Scientist: The target is a C-type lectin domain-containing protein from Mytilus, possibly just one domain of it. The site is a helix and its neighbouring loops, and the binder is a 90-residue minibinder.

Target: MYKIFLVLSILTTVAEARCHTDWVVWRNTCFLFSTVQETWINAELHCRALHAALLEISDAETNTFVKDHLKSRDGVTNTVYFIGATDIAKEGDWEWNGSKTLLDFTDWGSGQPDHLNHTENCLALQGHTGGFQWHDYPCQGRHRFICAAER

Starting binder: GFSKWFYDRLNNYFDFVIDLSKKSSPSTQKEVEKLINKAIKLLGEGEVEKSIKELIKALLYLIENPKNEEDREFYRRVLSVIIEVILEEV

Computed backbone of the complex, before any changes:
């Protein structure tokens, strides 16, 4: 009986998924930091076609990892990355698209969101001023994006 | 009716599929552009269901005429996601 539990434990351990090639691993999450640019809608489609979703950031530790990773790749640049929140359903009510939950943890840049309602309803990380803090951006702009998948 | 956000999704998907076709042979790209242009016209005329059918035809054409199996599998997943989005709206 105990040999069966040991074998099942080993099989469970071996069955843990690996990330795709060129994805970054952090804790139990695989991240794709895209080099291609898409509108927010097409970034969502792209991530989902890779069995992932646009990144949702629910805590400071994940936020710090993502920002530090972007700084190490891009340095202090004007690079912009879409992540997985919008306020399209109700202006001012930012929601993570995949989980359908309202934002709790946030890292808005100074003066953000600036409420240009019909043109800036999508969430992005902005490298401008070296921060990769959160800004509202027009959903129809083409930017890089971040996909995430659980291992 | 369909929401403004759903119309925005369809218009974005038209552009996405055209961009995918640019990796294909010239003849495949031309056929996909023809189908997508028809989808755009139908959407502008309010024929949403017919527009979606043309979008799906364009993706099926890409799936049948990929440069390699990796592209075929990606196109299949794109089609699957788009179908899910449409079903959620109706």
């Amino acid at each position: 009986m105990y040999k069966i539990f040991l074998v099942l434990s080993i099989l469970t351990t071996v069955a843990e998924a690996r990330c795709h090639t060129d994805w970054v691993v952090w804790r139990n999450t695989c991240f794709l930091f895209s080099t291609v640019q898409e509108t927010w809608i097409n970034a969502e489609l792209h991530c989902r076609a890779l069995h992932a979703a646009l990144l949702e950031i629910s805590d400071a530790e994940t936020n710090t990892f993502v920002k530090d990773h972007l700084k190490s790749r891009d340095g202090v640049t004007n690079t912009v990355y879409f992540i997985g929140a919008t306020d399209i359903a109700k202006e001012g009510d930012w929601e993570w698209n995949g989980s359908k939950t309202l934002l709790d943890f946030t890292d808005w840049g100074s003066g953000q969101p600036d409420h240009l309602n019909h043109t800036e309803n999508c969430l992005a990380l902005q490298g401008h001023t070296g921060g990769f803090q959160w800004h509202d951006y027009p959903c129809q702009g083409r930017h890089r994006f971040i996909c995430a998948a659980e291992r | 009716g369909f929401s403004k956000w759903f119309y925005d999704r369809l218009n974005n998907y038209f552009d996405f599929v055209i961009d995918l076709s640019k990796k294909s042979s010239p003849s495949t790209q031309k056929e996909v552009e023809k189908l997508i242009n028809k989808a755009i016209k139908l959407l502008g005329e309010g024929e949403v269901e017919k527009s979606i059918k043309e979008l799906i035809k364009a993706l099926l054409y890409l799936i049948e005429n990929p440069k390699n199996e990796e592209d075929r599998e990606f196109y299949r997943r794109v089609l699957s996601v788009i179908i899910e989005v449409i079903l959620e709206e109706v």

How do they meet?

Colleague: The structures and binding effects are all computed rather than measured, so they may be mistaken. The binder's helix 1 lays W5, R9, N12, Y13 and F16 around the target's I41, N42 and L45. Its helix 4 covers the target from L45 to H51.

Scientist: Does F74V favour or disfavour binding?

Colleague: It strongly disfavours predicted binding. F74, on helix 4, rests against the target's A49 and L50, and valine seems too short to reach them. The binder shifts, also losing contacts with the target's E38, L45 and R142.

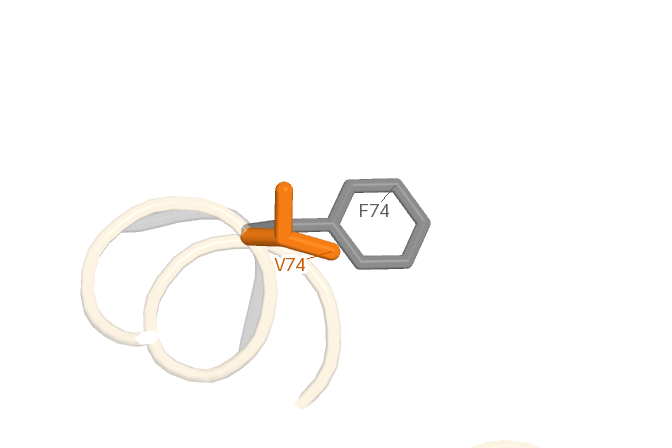
F74V, with the old binder laid onto the new pose: the old side chain is gray, the new one orange, and target residues, blue when drawn, are out of range. Only one of the repeated predictions is pictured each time, with dashes for its possible hydrogen bonds; the discussion ignores those that don't recur across predictions.

Scientist: Does D8L reduce affinity?

Colleague: No, predicted affinity increases, and this variant becomes the current lead. On helix 1, aspartate only grazes the target's I41, whereas leucine nestles against it, probably suiting that hydrophobic surface better.

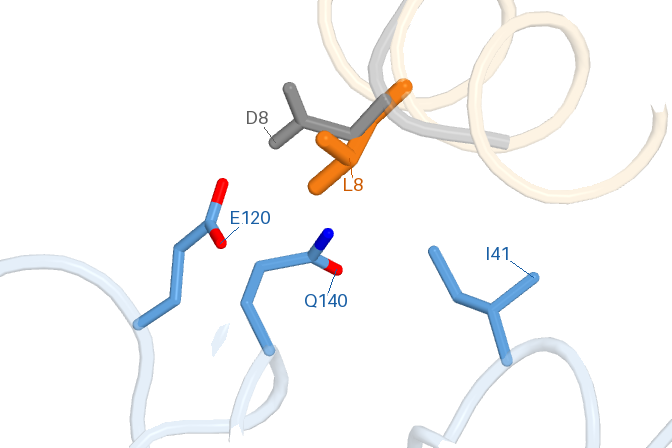
D8L with the target's I41, E120 and Q140.

Scientist: Do R9H, Y13F, F16H and D19G together leave affinity intact?

Colleague: No, predicted affinity drops sharply, and the binder has no reliable placement. In the lead, Y13 and F16 cover the target's L45, while R9 and D19 form salt bridges with the target's E44 and R142. No single change can be blamed.

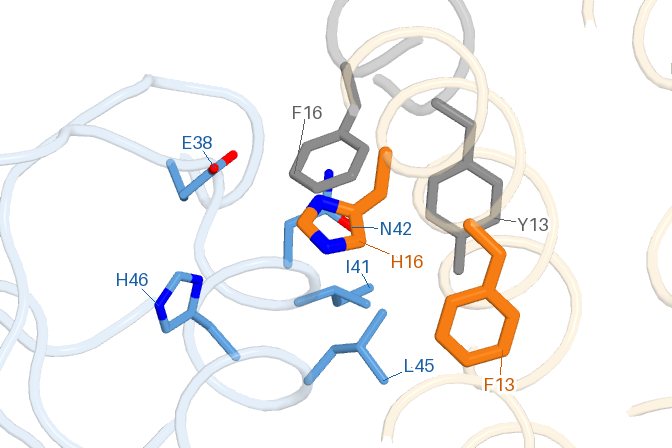
F16H and Y13F with the target's E38, I41, N42, L45 and H46.

Scientist: Is L42F bad news for binding?

Colleague: No, the prediction is about neutral, so the lead stays. Neither side chain at this helix 2 position keeps contact with the target.

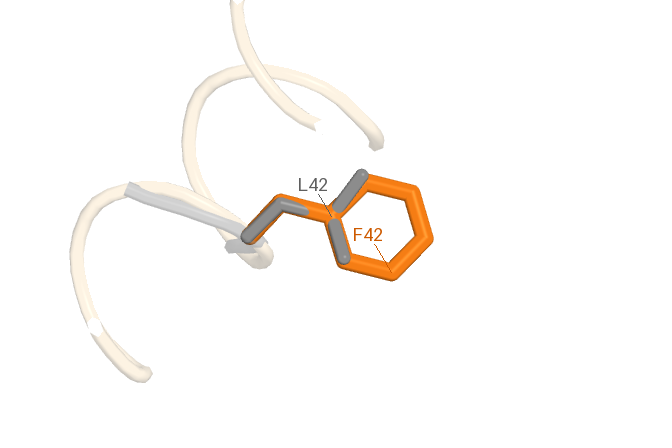
L42F, with no target residue close enough to draw.

Scientist: Is complex formation favoured or disfavoured by F16P?

Colleague: Heavily disfavoured in the prediction, which finds no dependable pose. Proline removes the ring lying against the target's E38, N42 and L45, and probably distorts helix 1 too.

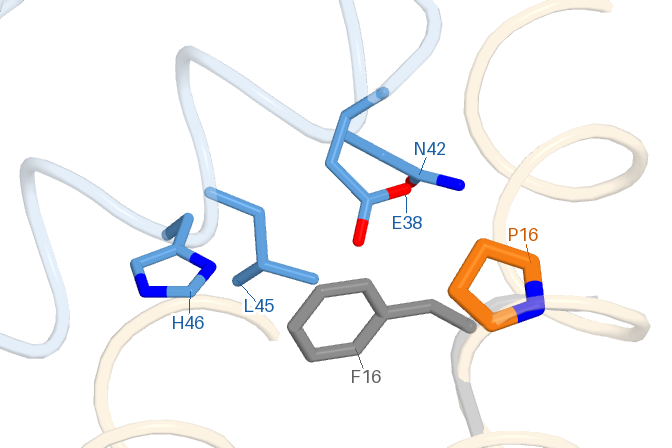
F16P laid onto the earlier pose, with the target's E38, N42, L45 and H46.

Scientist: Does F16L favour binding or work against it?

Colleague: It is predicted to work strongly against it. Leucine still meets the target's N42 and L45 but loses E38. Since leucine suits helices, this suggests the site needs the ring's breadth as well as its hydrophobicity.

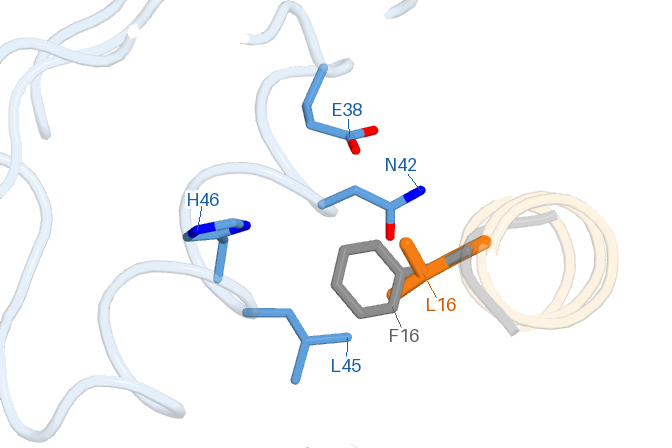
F16L with the target's E38, N42, L45 and H46.

Scientist: Do R9L, F16M, R77Y and I82L reduce affinity?

Colleague: Yes, expected affinity falls steeply, with no clear pose. In the lead, R77 hydrogen-bonds to the target's H51, and I82 touches the target's L45. Losing the F16 ring might be enough, but this variant doesn't isolate it.

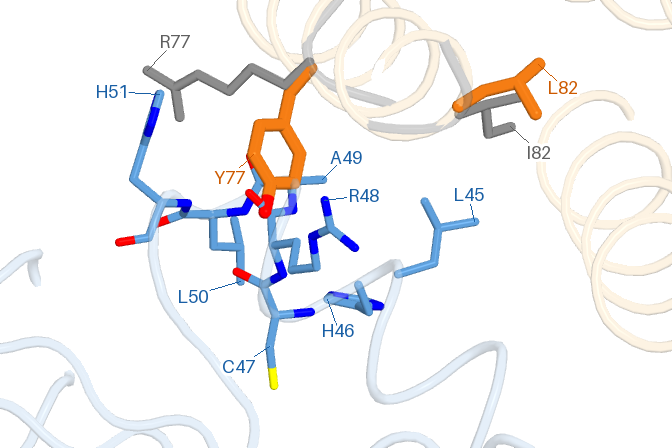
R77Y and I82L laid onto the earlier pose, with the target's L45 through H51.

Scientist: Does affinity stay intact with Y13D, V81L, E84D and V85T?

Colleague: No, computed affinity drops greatly, and placement is uncertain. Y13D swaps a ring covering the target's I41 and L45 for a charge, while E84D shortens the salt-bridge partner of the target's R48, which the binder's V81 and V85 also border. Any could contribute.

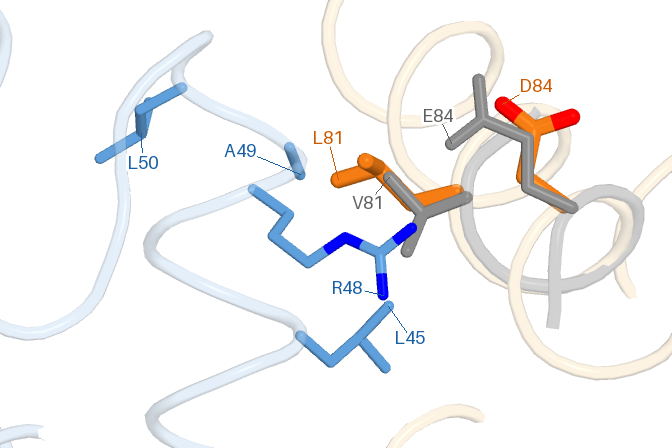
V81L and E84D laid onto the earlier pose, with the target's L45, R48, A49 and L50.

Scientist: Is F14S bad news for binding?

Colleague: No, good news: predicted binding rises, and F14S joins D8L in the current lead. Neither residue at this helix 1 position steadily touches the target. The binder's F16 gains contact with the target's H46, so the benefit may be indirect.

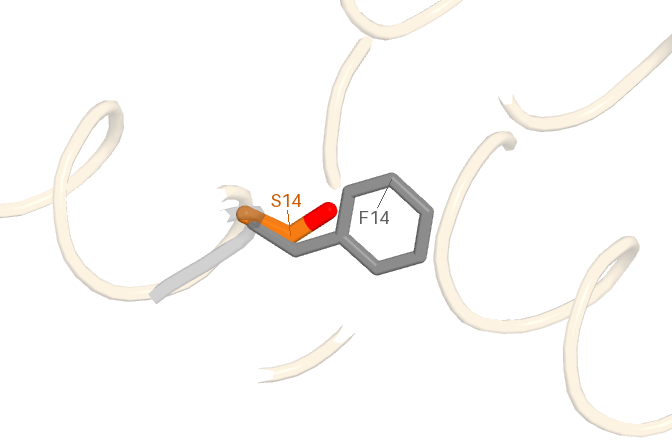
F14S, with no target residue close enough to draw.

Scientist: Is complex formation favoured by R9L, N12I, F16Y and R77F?

Colleague: It is predicted to be greatly disfavoured, with no trustworthy pose. Isoleucine cannot make N12's side-chain hydrogen bonds to the target's T39 and Q140, nor phenylalanine R77's bond to the target's H51. Those losses can't be separated from the other changes.

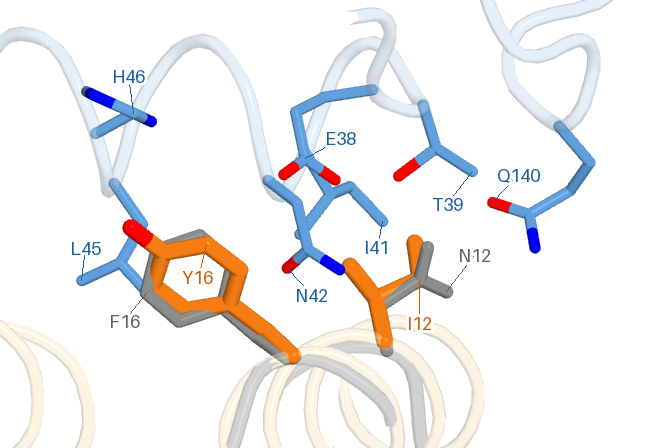
F16Y and N12I laid onto the earlier pose, with target residues including T39, N42, L45 and Q140.

Scientist: Do D19N, E64K, N68T and R77N favour or disfavour binding?

Colleague: They favour predicted binding, and all enter the current lead. N77 keeps the hydrogen bond to the target's H51 and adds one to its A49 backbone. N19 gives up the salt bridge with the target's R142 but removes a like charge near its E38. The binder's K64, on helix 3, and T68, in a loop, make no lasting contact. The new bond and reduced repulsion may help, though neither is isolated.

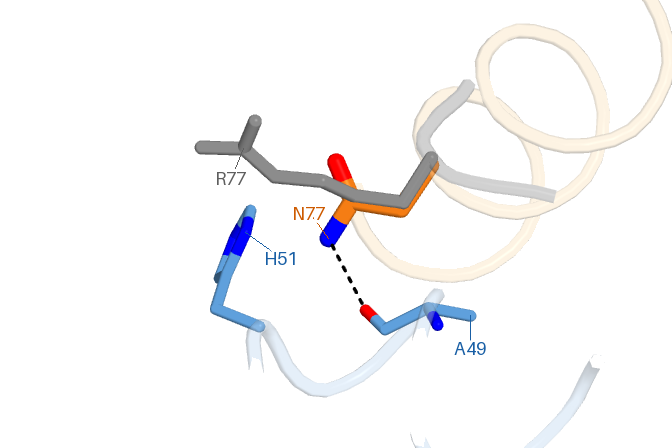
R77N with the target's A49 and H51.

Scientist: Does N12F reduce affinity?

Colleague: Yes, modelled affinity decreases. Phenylalanine lies against the target's T39, I41 and Q140 and keeps the backbone hydrogen bond to N42, but the bonds to T39 and Q140 disappear. The binder's W5 and L8 also lose contacts, suggesting a small polar residue fits better here.

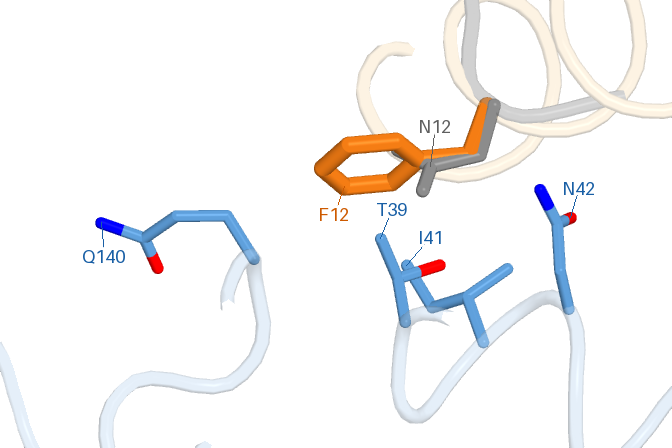
N12F with the target's T39, I41, N42 and Q140.

Scientist: Does Y13H leave affinity intact?

Colleague: No, predicted affinity plunges, and no convincing pose emerges. Histidine is smaller and more polar than tyrosine, so it probably covers the target's hydrophobic I41 and L45 poorly.

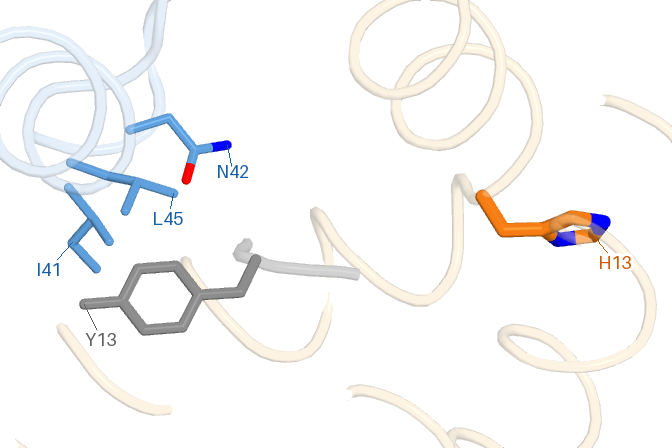
Y13H laid onto the earlier pose, with the target's I41, N42 and L45.

Scientist: Is R9M bad news for binding?

Colleague: No, predicted binding is about the same, and the lead keeps R9. Methionine still touches the target's I41. It loses the salt bridge with the target's E44 but also the like charge near its R48, so these effects may cancel.

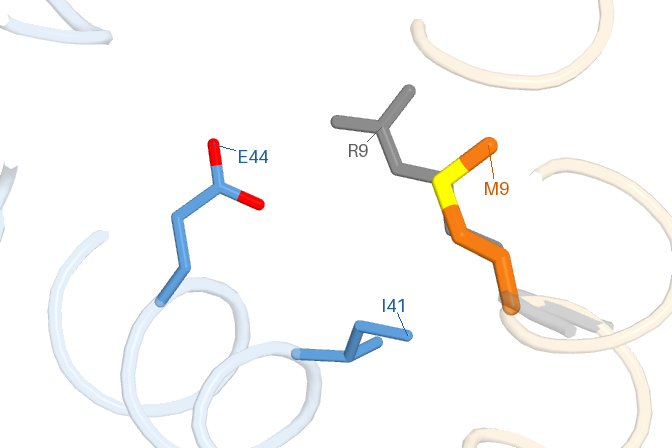
R9M with the target's I41 and E44.

Scientist: Is complex formation favoured or disfavoured by K53E?

Colleague: Neither, by prediction, so the change isn't kept. This charge reversal sits on helix 3, without steady target contact before or after.

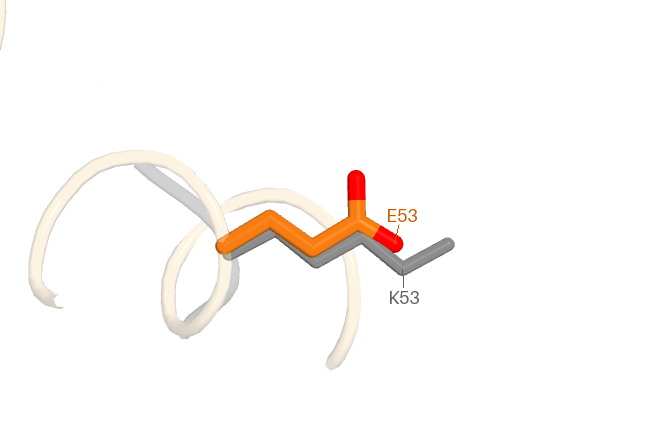
K53E, with no target residue close enough to draw.

Scientist: Do W5Y, Y13N, F16Q and N77L favour or disfavour binding?

Colleague: They strongly disfavour modelled binding, leaving the pose unresolved. W5Y shrinks the ring spanning the target's W40, I41, I88 and C139. The binder also trades its rings at 13 and 16 for polar amides and loses N77's hydrogen-bonding side chain. Each change's share is unknown.

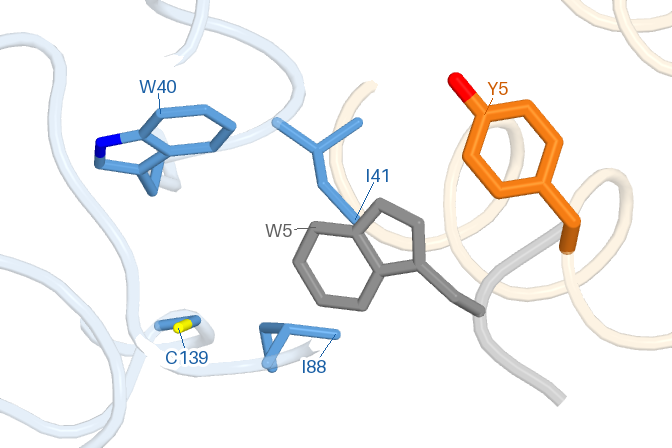
W5Y laid onto the earlier pose, with the target's W40, I41, I88 and C139.

Scientist: Does V85P reduce affinity?

Colleague: Yes, predicted affinity decreases sharply, with no reliable pose. Valine only brushes the target's R48, so contacts hardly explain it. Proline may disrupt helix 4.

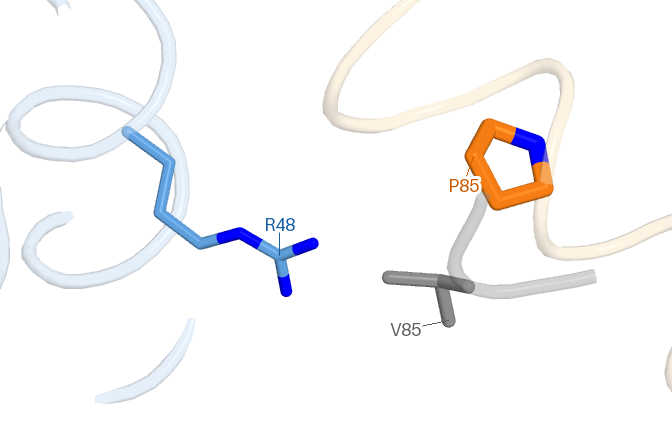
V85P laid onto the earlier pose, with the target's R48.

Scientist: Which design comes out best overall?

Colleague: The one carrying D8L, F14S, D19N, E64K, N68T and R77N. It is predicted to bind far better than the start, with a confidently modelled interface.

Final binder: GFSKWFYLRLNNYSDFVINLSKKSSPSTQKEVEKLINKAIKLLGEGEVEKSIKELIKALLYLIKNPKTEEDREFYRNVLSVIIEVILEEV

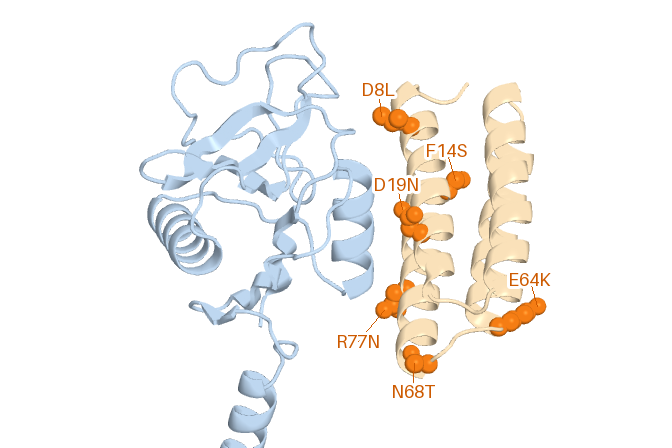
The final complex, with the target pale blue, the binder pale orange and side chains that differ from the start as orange spheres.

Scientist: So what does this target want from a binder?

Colleague: The predictions favour hydrophobic cover over the target's I41 and L45. On binder helix 1, that means leucine at 8, tyrosine at 13 and phenylalanine at 16, with asparagine at 12 bonding to the target's T39 and Q140. W5 adds broad contact, though it is never changed alone, and position 9 accepts arginine or methionine. Off the interface, serine is preferred to phenylalanine at 14.

On helix 4, they favour phenylalanine at 74 against the target's H46, A49 and L50. The best design also sets V78, V81 and I82 on the target's L45, pairs E84 with the target's R48, and bonds N77 to the target's A49 and H51, although their separate contributions are untested.

The predictions argue against proline in either contact helix, smaller or more polar replacements for the rings at 13, 16 and 74, and a bulky hydrophobic residue at 12.